The target is a TIGR04076 family protein from Archaeoglobales.

Target sequence: MRLCITVEKVEGTCAAGYKKGDSFYFENFLVKSEIPVCIHALSAMQNIIYALSHGINPLGTEKVYVRCPDPGGSLGAGSVLFKINIESVVDD

Starting nanobody, numbered sequentially along the chain: QVQLVESGGGLVQPGGSLRLSCAASGSIVKYRHHGWYRQAPGKQRELVAHITNGGGTNYADSVKGRFTISRDNAKNTVYLQMNSLKPEDTAVYYCNENEPVYDYGLGRLTPLGESWGQGTQVTVSS

Co-folded model of the target and the binder:
């Protein structure tokens, strides 16, 4: 079992360069990513990720969405909407 | 798609009671936030009662102590119990549902999207 954190939507500009569909993972207490992971995004989600990894959705929602403000380009803030899914590890 | 169907409206005498129902399909009510709104002729739509996915409720001052919002998760239905009705409660009543998202910048749940029912008329008249 792992958690998949996916960019669902980007509003404005994103200093980290995230685009819809970008993903990183949480498995065995480690973040695994082919892309840079924004520390503000991790800070926004870490307690939710910890609860989800133990089978608890602390938001009481069906789908787990987190909106995180992200520094925009030259004009300031954008925002990034993340979706967090539980994935079964179906390997090999 | 989320669909909300209100029922239970009608004509009632002052002091009477009605229970409005909002049946949801395409969503699971226990995970979402719901509100009852009303709009009287010539007036703007106003919030009457709100219930969070955690069960927290909030009411407009004009209805506190008379109206109760609740839900039945097994029936996927949200209710508004309206007691001690007054002519001023005459309006079209609308059910609203929104999908909450955690907003880290604000430190709270905020709406991601919302759906509305078609409305049901409540008339309080002698």
């Amino acid at each position: 079992m792992r958690l998949c954190i996916t960019v669902e939507k980007v509003e404005g500009t994103c200093a980290a360069g995230y685009k819809k569909g970008d993903s990183f993972y949480f498995e065995n207490f480690l973040v695994k990513s082919e892309i840079p992971v924004c520390i503000h995004a991790l800070s926004a989600m870490q307690n939710i990720i910890y609860a989800l990894s133990h089978g608890i959705n602390p938001l009481g929602t069906e789908k787990v969405y987190v909106r995180c403000p992200d520094p925009g380009g030259s004009l300031g803030a954008g925002s990034v909407l993340f979706k967090i899914n539980i994935e079964s590890v179906v390997d090999d | 798609q989320v669909q909300l169907v209100e029922s239970g409206g009608g004509l009632v005498q002052p002091g009477g009671s009605l229970r409005l129902s909002c049946a949801a399909s395409g969503s699971i009510v226990k995970y979402r936030h719901h509100g009852w709104y009303r709009q009287a002729p010539g007036k703007q739509r106003e919030l009457v009662a709100h219930i969070t996915n955690g069960g927290g409720t909030n009411y407009a001052d004009s209805v506190k102590g008379r109206f109760t919002i609740s839900r039945d998760n097994a029936k996927n239905t949200v209710y508004l119990q309206m007691n001690s009705l007054k002519p001023e409660d005459t309006a079209v009543y609308y059910c609203n549902e929104n999908e909450p998202v955690y907003d880290y910048g604000l430190g709270r749940l905020t709406p991601l999207g919302e759906s509305w029912g078609q409305g049901t008329q409540v008339t309080v008249s002698s």

All structures and effects on binding here are computed, and none has been tested by experiment.

## Round 1

The binder's Tyr31, in CDR1, rests on the target's Thr61 and Glu62. In CDR3, Leu112 lies against target Tyr65, while Tyr102 meets Ile48, Leu59 and Val66 and forms backbone hydrogen bonds with Tyr65 and Arg67. Would Y31D, Y102P and L112I tighten or loosen the predicted grip?

Loosen it, and no reliable pose emerges. Proline lacks an amide hydrogen and may disrupt the backbone pairing, though any of the mutations could contribute.

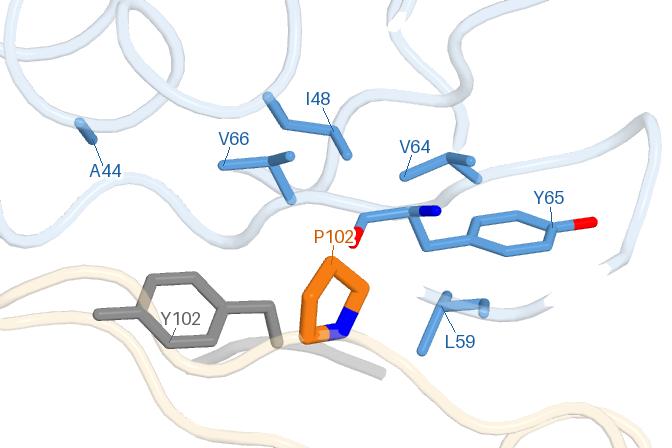
Y102P near target Ile48, Leu59 and Val66, with old side chains gray, new ones orange and target residues blue. These views use one predicted model apiece and draw its polar contacts as dashes; the text goes by what most predictions agree on, which may be fewer bonds.

## Round 2

The binder's Asp103 leans on the target's Arg67 and forms a salt bridge with it. How does D103T affect the computed favourability of binding?

It goes down, and the binder's placement becomes uncertain. Threonine is uncharged, so the starting design probably depends on that charge pairing.

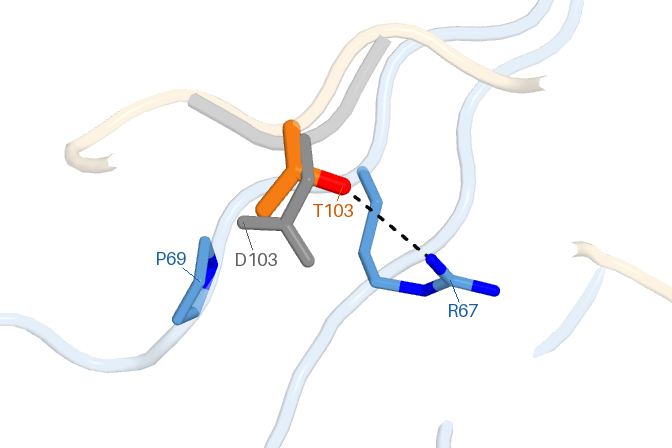
D103T beside target Arg67 and Pro69.

## Round 3

K30Y replaces a CDR1 lysine that grazes target Gly60, Y102Q the tyrosine against Ile48, Leu59 and Val66, and D103E the partner of Arg67. Is predicted binding impaired?

Yes, and the model cannot settle on a pose. Glutamate keeps the negative charge, but glutamine may cover the greasy patch poorly.

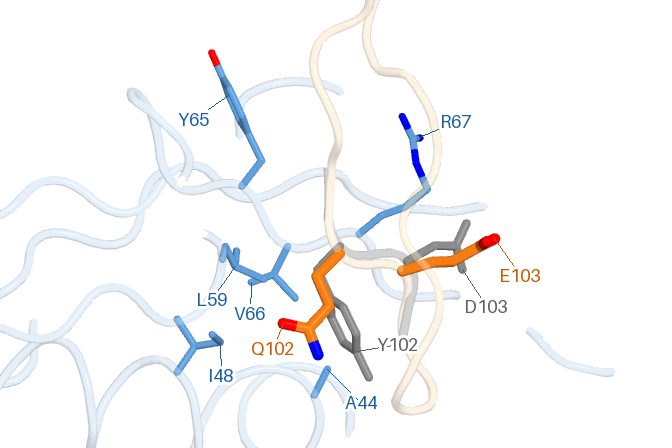
Y102Q and D103E with target Ile48, Leu59 and Arg67.

## Round 4

In CDR3, Pro100 sits against target Thr61, Tyr102 covers the patch around Leu59, and Pro111 brushes Arg67. Would P100L, Y102L and P111R tighten or loosen the modelled grip?

Loosen it, leaving no dependable pose. Leucine may not substitute for the aromatic ring at 102, or the new arginine may repel target Arg67.

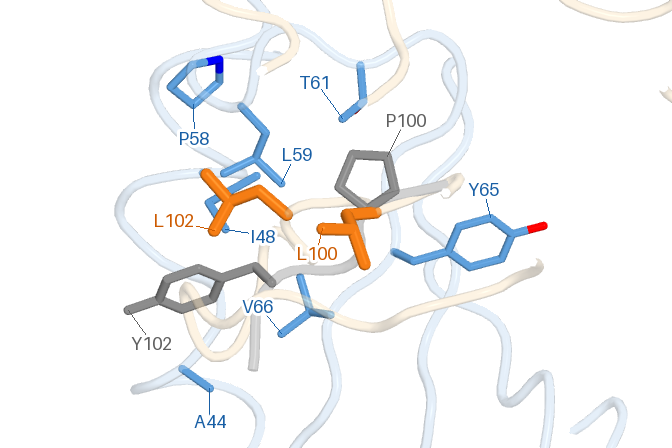
Y102L and P100L near target Ile48, Leu59 and Thr61, overlaid on the earlier pose.

## Round 5

Asn53, in the binder's CDR2, hydrogen-bonds to the backbone of target Leu59 and Gly60. What does N53V do to the computed favourability of binding?

It goes down, with no trustworthy placement. Valine's side chain cannot form hydrogen bonds, so an anchor to this loop is probably lost.

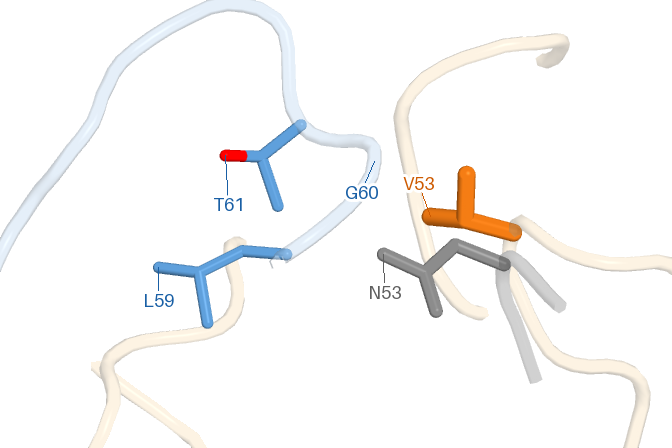
N53V beside target Leu59, Gly60 and Thr61.

## Round 6

The binder's Tyr31 contacts target Thr61 and Glu62, while its Glu99 and Leu112 both touch Tyr65. Do Y31A, E99L and L112M impair predicted binding?

Yes, and the pose is unresolved. Alanine removes a broad contact surface, but its effect cannot be separated from the changes around Tyr65.

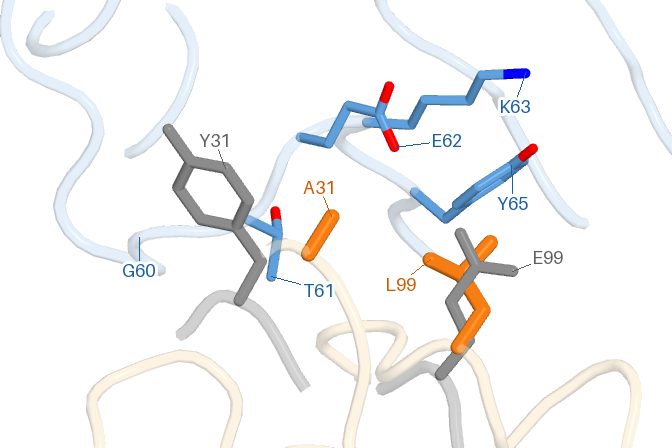
Y31A and E99L near target Thr61, Glu62 and Tyr65.

## Round 7

The binder's Tyr31 lies on target Thr61 and Glu62, and Tyr102 on the Leu59 patch. Tyr104 touches Ser43, Ala44 and Pro69 and pairs backbones with Arg67. Would Y31D, Y102R and Y104S tighten or loosen the expected grip?

Loosen it, again without a credible pose. Trading these rings for charged or small polar groups probably sacrifices packing. The starting design remains the current lead.

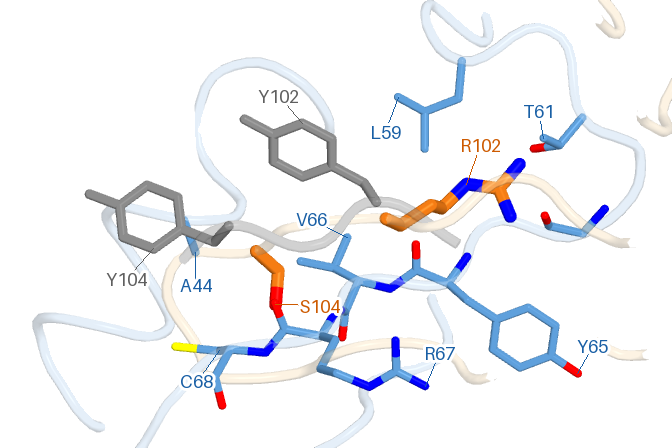
Y102R and Y104S near target Ala44, Leu59 and Arg67, superimposed on the earlier pose.

## Round 8

Y104I replaces the ring against target Ser43, Ala44 and Pro69. It comes with G54S and G113D, at binder positions without lasting target contact. How is the computed favourability of binding affected?

It goes up, and all three mutations enter the current lead. Ile104 keeps the backbone bond to Arg67 and nestles against Ala44, Val66, Arg67 and Cys68. The binder's Leu109 gains contact with target Leu59, while Asp103 now only skims Arg67.

A compact, branched side chain may fit better between the target's helix and strand. Ser54 and Asp113 stay clear of the target but could contribute by shaping their loops.

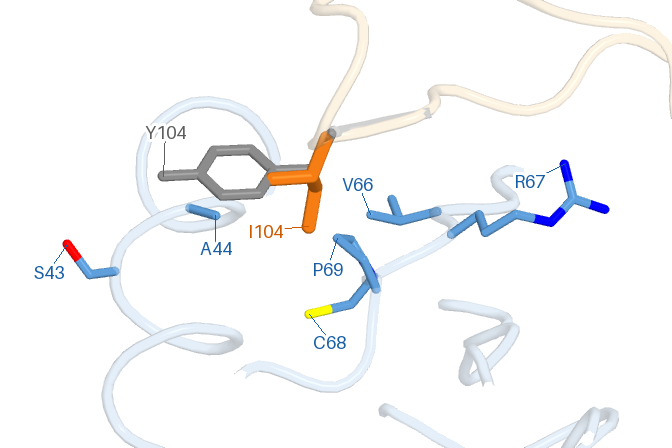
Y104I among target Ala44, Val66, Arg67 and Cys68.

## Round 9

In the current lead, Tyr31 meets target Thr61 and Glu62, Asp103 skims Arg67, and Ile104 sits between Ala44 and Cys68. Is modelled binding impaired by Y31M, D103W and I104L?

Yes, severely, and no convincing pose remains. Leucine branches differently from isoleucine and may fit less well, but bulky Trp103 or the lost ring at 31 could equally be responsible.

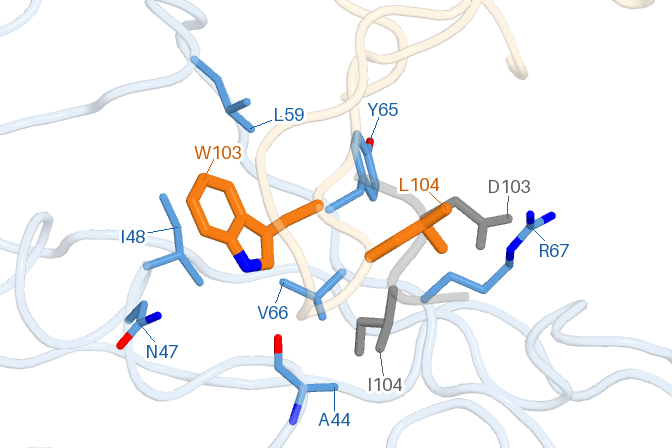
I104L and D103W near target Ala44, Val66 and Arg67.

## Round 10

The binder's Asn53 still hydrogen-bonds to the backbone of target Leu59 and Gly60. Would N53L tighten or loosen the predicted grip?

Loosen it. Leu53 makes only glancing contact with Leu59, Gly60 and Thr61, and the binder's Leu109 slips off Leu59. Together with N53V, this suggests that the exposed backbone needs a polar partner.

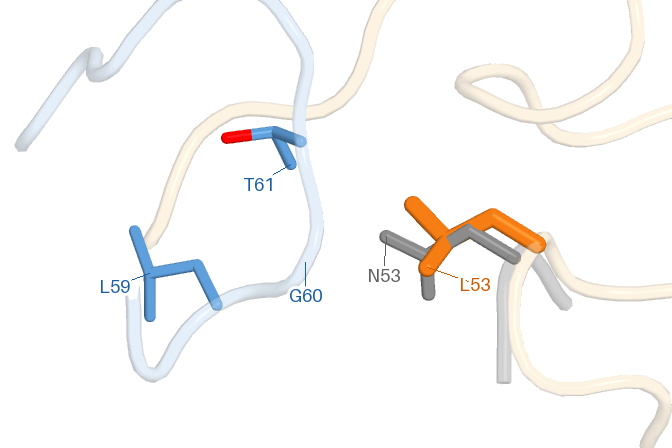
N53L next to target Leu59, Gly60 and Thr61.

## Round 11

His33, in the binder's CDR1, has no persistent contact with the target. How does H33F affect the computed favourability of binding?

It goes up, and Phe33 joins the current lead. It also stays away from the target, so contacts do not explain the gain. It might support the binder's own loops.

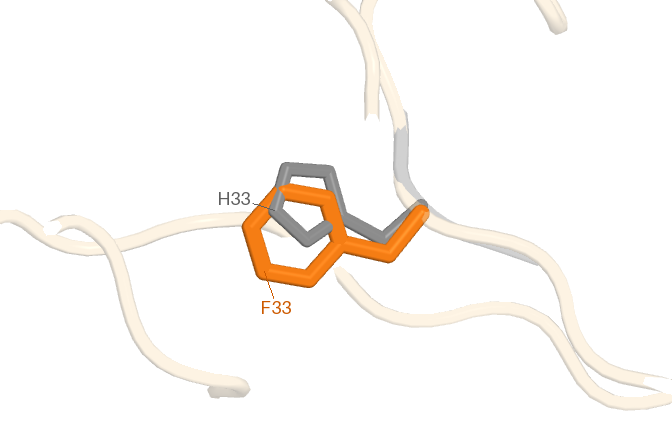
H33F, with no target residue close enough to be drawn.

## Round 12

The binder's Ile28 and Lys30 lightly touch target Glu62 and Gly60, respectively, and Pro100 rests on Thr61. Do I28T, K30R and P100L impair predicted binding?

Not at all; it is enhanced, and all three pass into the current lead. Thr28 has no steady contact, Arg30 still grazes Gly60, and Leu100 keeps Thr61. The binder's Val101 gains target Leu81 and Leu109 gains Thr61, while Tyr102 loses Val66.

Removing proline may let CDR3 settle differently, although no mutation is isolated. Leu100 also appeared in round 4, so that loss may have come from its companions.

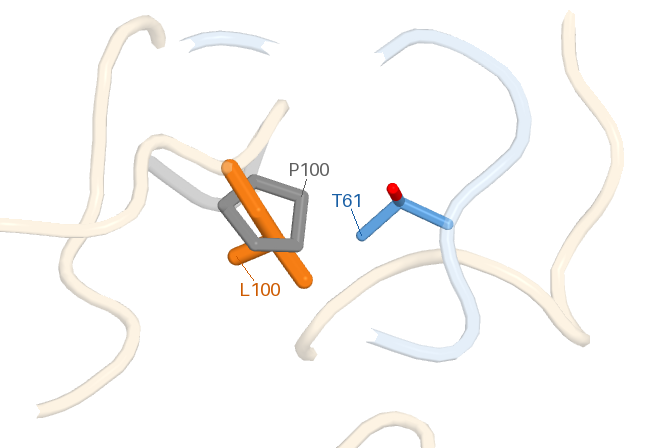
P100L against target Thr61.

## Round 13

The binder's Leu100 touches target Thr61, Leu109 touches Leu59 and Thr61, and Ile104 contacts Ala44 and the stretch from Val66 to Pro69. Would L100M, I104D and L109N tighten or loosen the modelled grip?

Loosen it greatly, with no reliable placement. Aspartate and asparagine are probably costly to bury against these largely nonpolar surfaces.

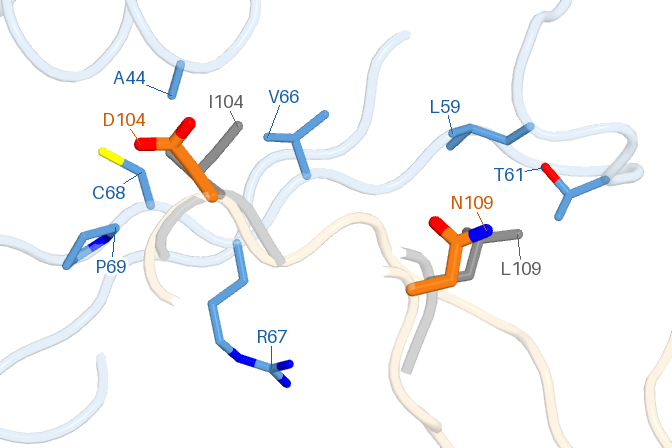
I104D and L109N near target Ala44, Leu59 and Val66.

## Round 14

F33H, L100P and I104Y restore starting residues. The binder's Phe33 lies off the interface, Leu100 against target Thr61, and Ile104 between Ala44 and Cys68. What happens to the computed favourability of binding?

It falls sharply, and the pose becomes uncertain. These positions appear to matter collectively, since the other retained mutations do not compensate.

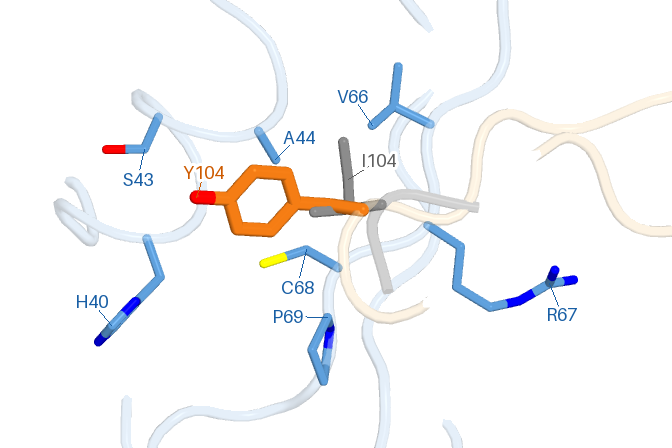
I104Y near target Ser43, Ala44 and Pro69.

## Round 15

The binder's Tyr31 covers target Thr61 and Glu62, Ile104 sits by Ala44 and Val66, and Leu109 lies on Leu59 and Thr61. Is predicted binding impaired by Y31N, I104Y and L109F?

Yes, heavily, and the model finds no dependable arrangement. Rings may crowd the spaces at 104 and 109, while asparagine offers less surface at 31.

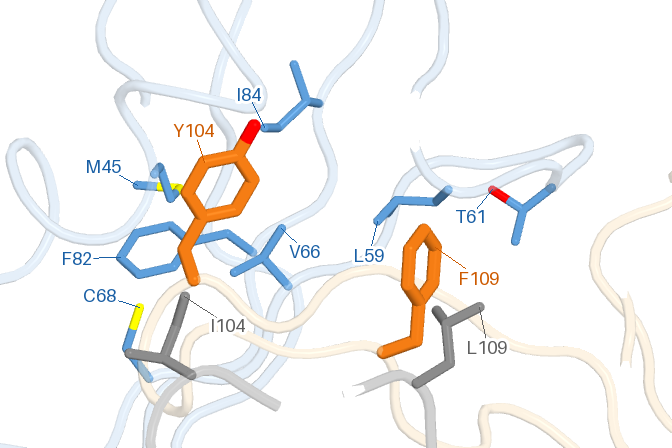
I104Y and L109F near target Leu59, Val66 and Cys68, laid onto the earlier pose.

## Round 16

Y31D replaces the binder's ring on target Thr61 and Glu62, Y102E the ring on Ile48 and Leu59, and I104Q the side chain between Ala44 and Cys68. Would they tighten or loosen the expected grip?

Loosen it considerably, with no credible pose. Asp31 may repel target Glu62, and the other polar groups probably suit their hydrophobic surroundings poorly.

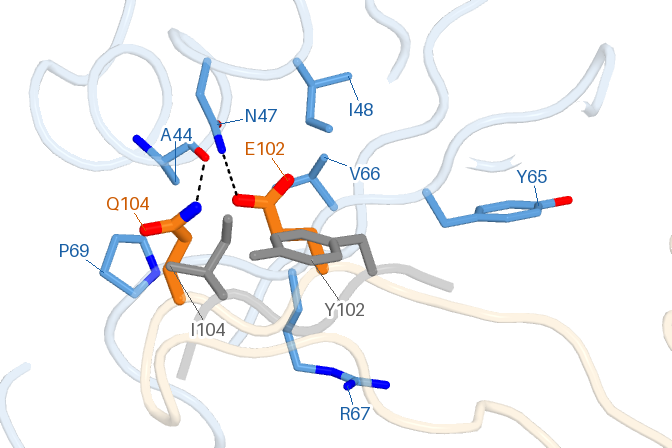
I104Q and Y102E near target Ala44, Ile48 and Val66.

## What the target wants

The best design comes from round 12 and carries I28T, K30R, H33F, G54S, P100L, Y104I and G113D. It is predicted to bind far better than the start, with moderate confidence in its interface.

Final sequence: QVQLVESGGGLVQPGGSLRLSCAASGSTVRYRFHGWYRQAPGKQRELVAHITNSGGTNYADSVKGRFTISRDNAKNTVYLQMNSLKPEDTAVYYCNENELVYDIGLGRLTPLDESWGQGTQVTVSS

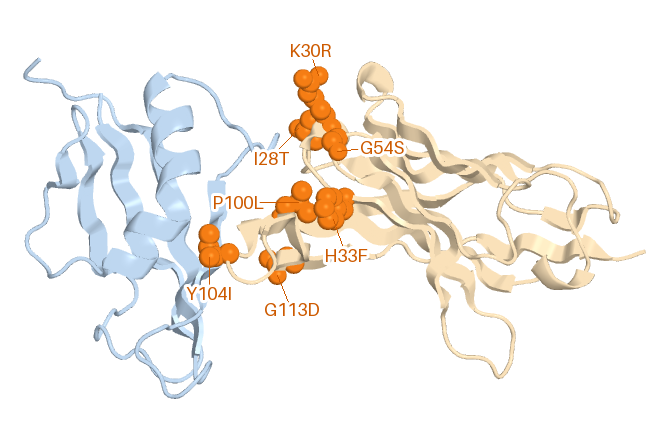
The final complex, with the target pale blue, the binder pale orange and side chains that differ from the start as orange spheres.

The predictions favor a CDR3 that pairs its backbone with target Tyr65 and Arg67 through binder positions 102 and 104, surrounded by hydrophobic side chains. Tyr102 covers target Ile48 and Leu59, Ile104 fits between Ala44 and the strand, and Val101 lies along that strand and reaches Leu81. Leucines at 100, 109 and 112 meet Thr61, Leu59 and Tyr65, with Glu99 also against Tyr65.

Facing the target's loop, the models favor hydrogen-bonding Asn53 and aromatic Tyr31. They also prefer Phe33 away from the interface and, at least in the starting design, aspartate over threonine at 103.

They argue against nonpolar replacements at 53, proline at 102, polar or charged groups in place of the rings and branched side chains at 31, 102, 104 and 109, and a return to tyrosine at 104. Apart from position 53, these cautions rest on combined mutations, so each is tentative.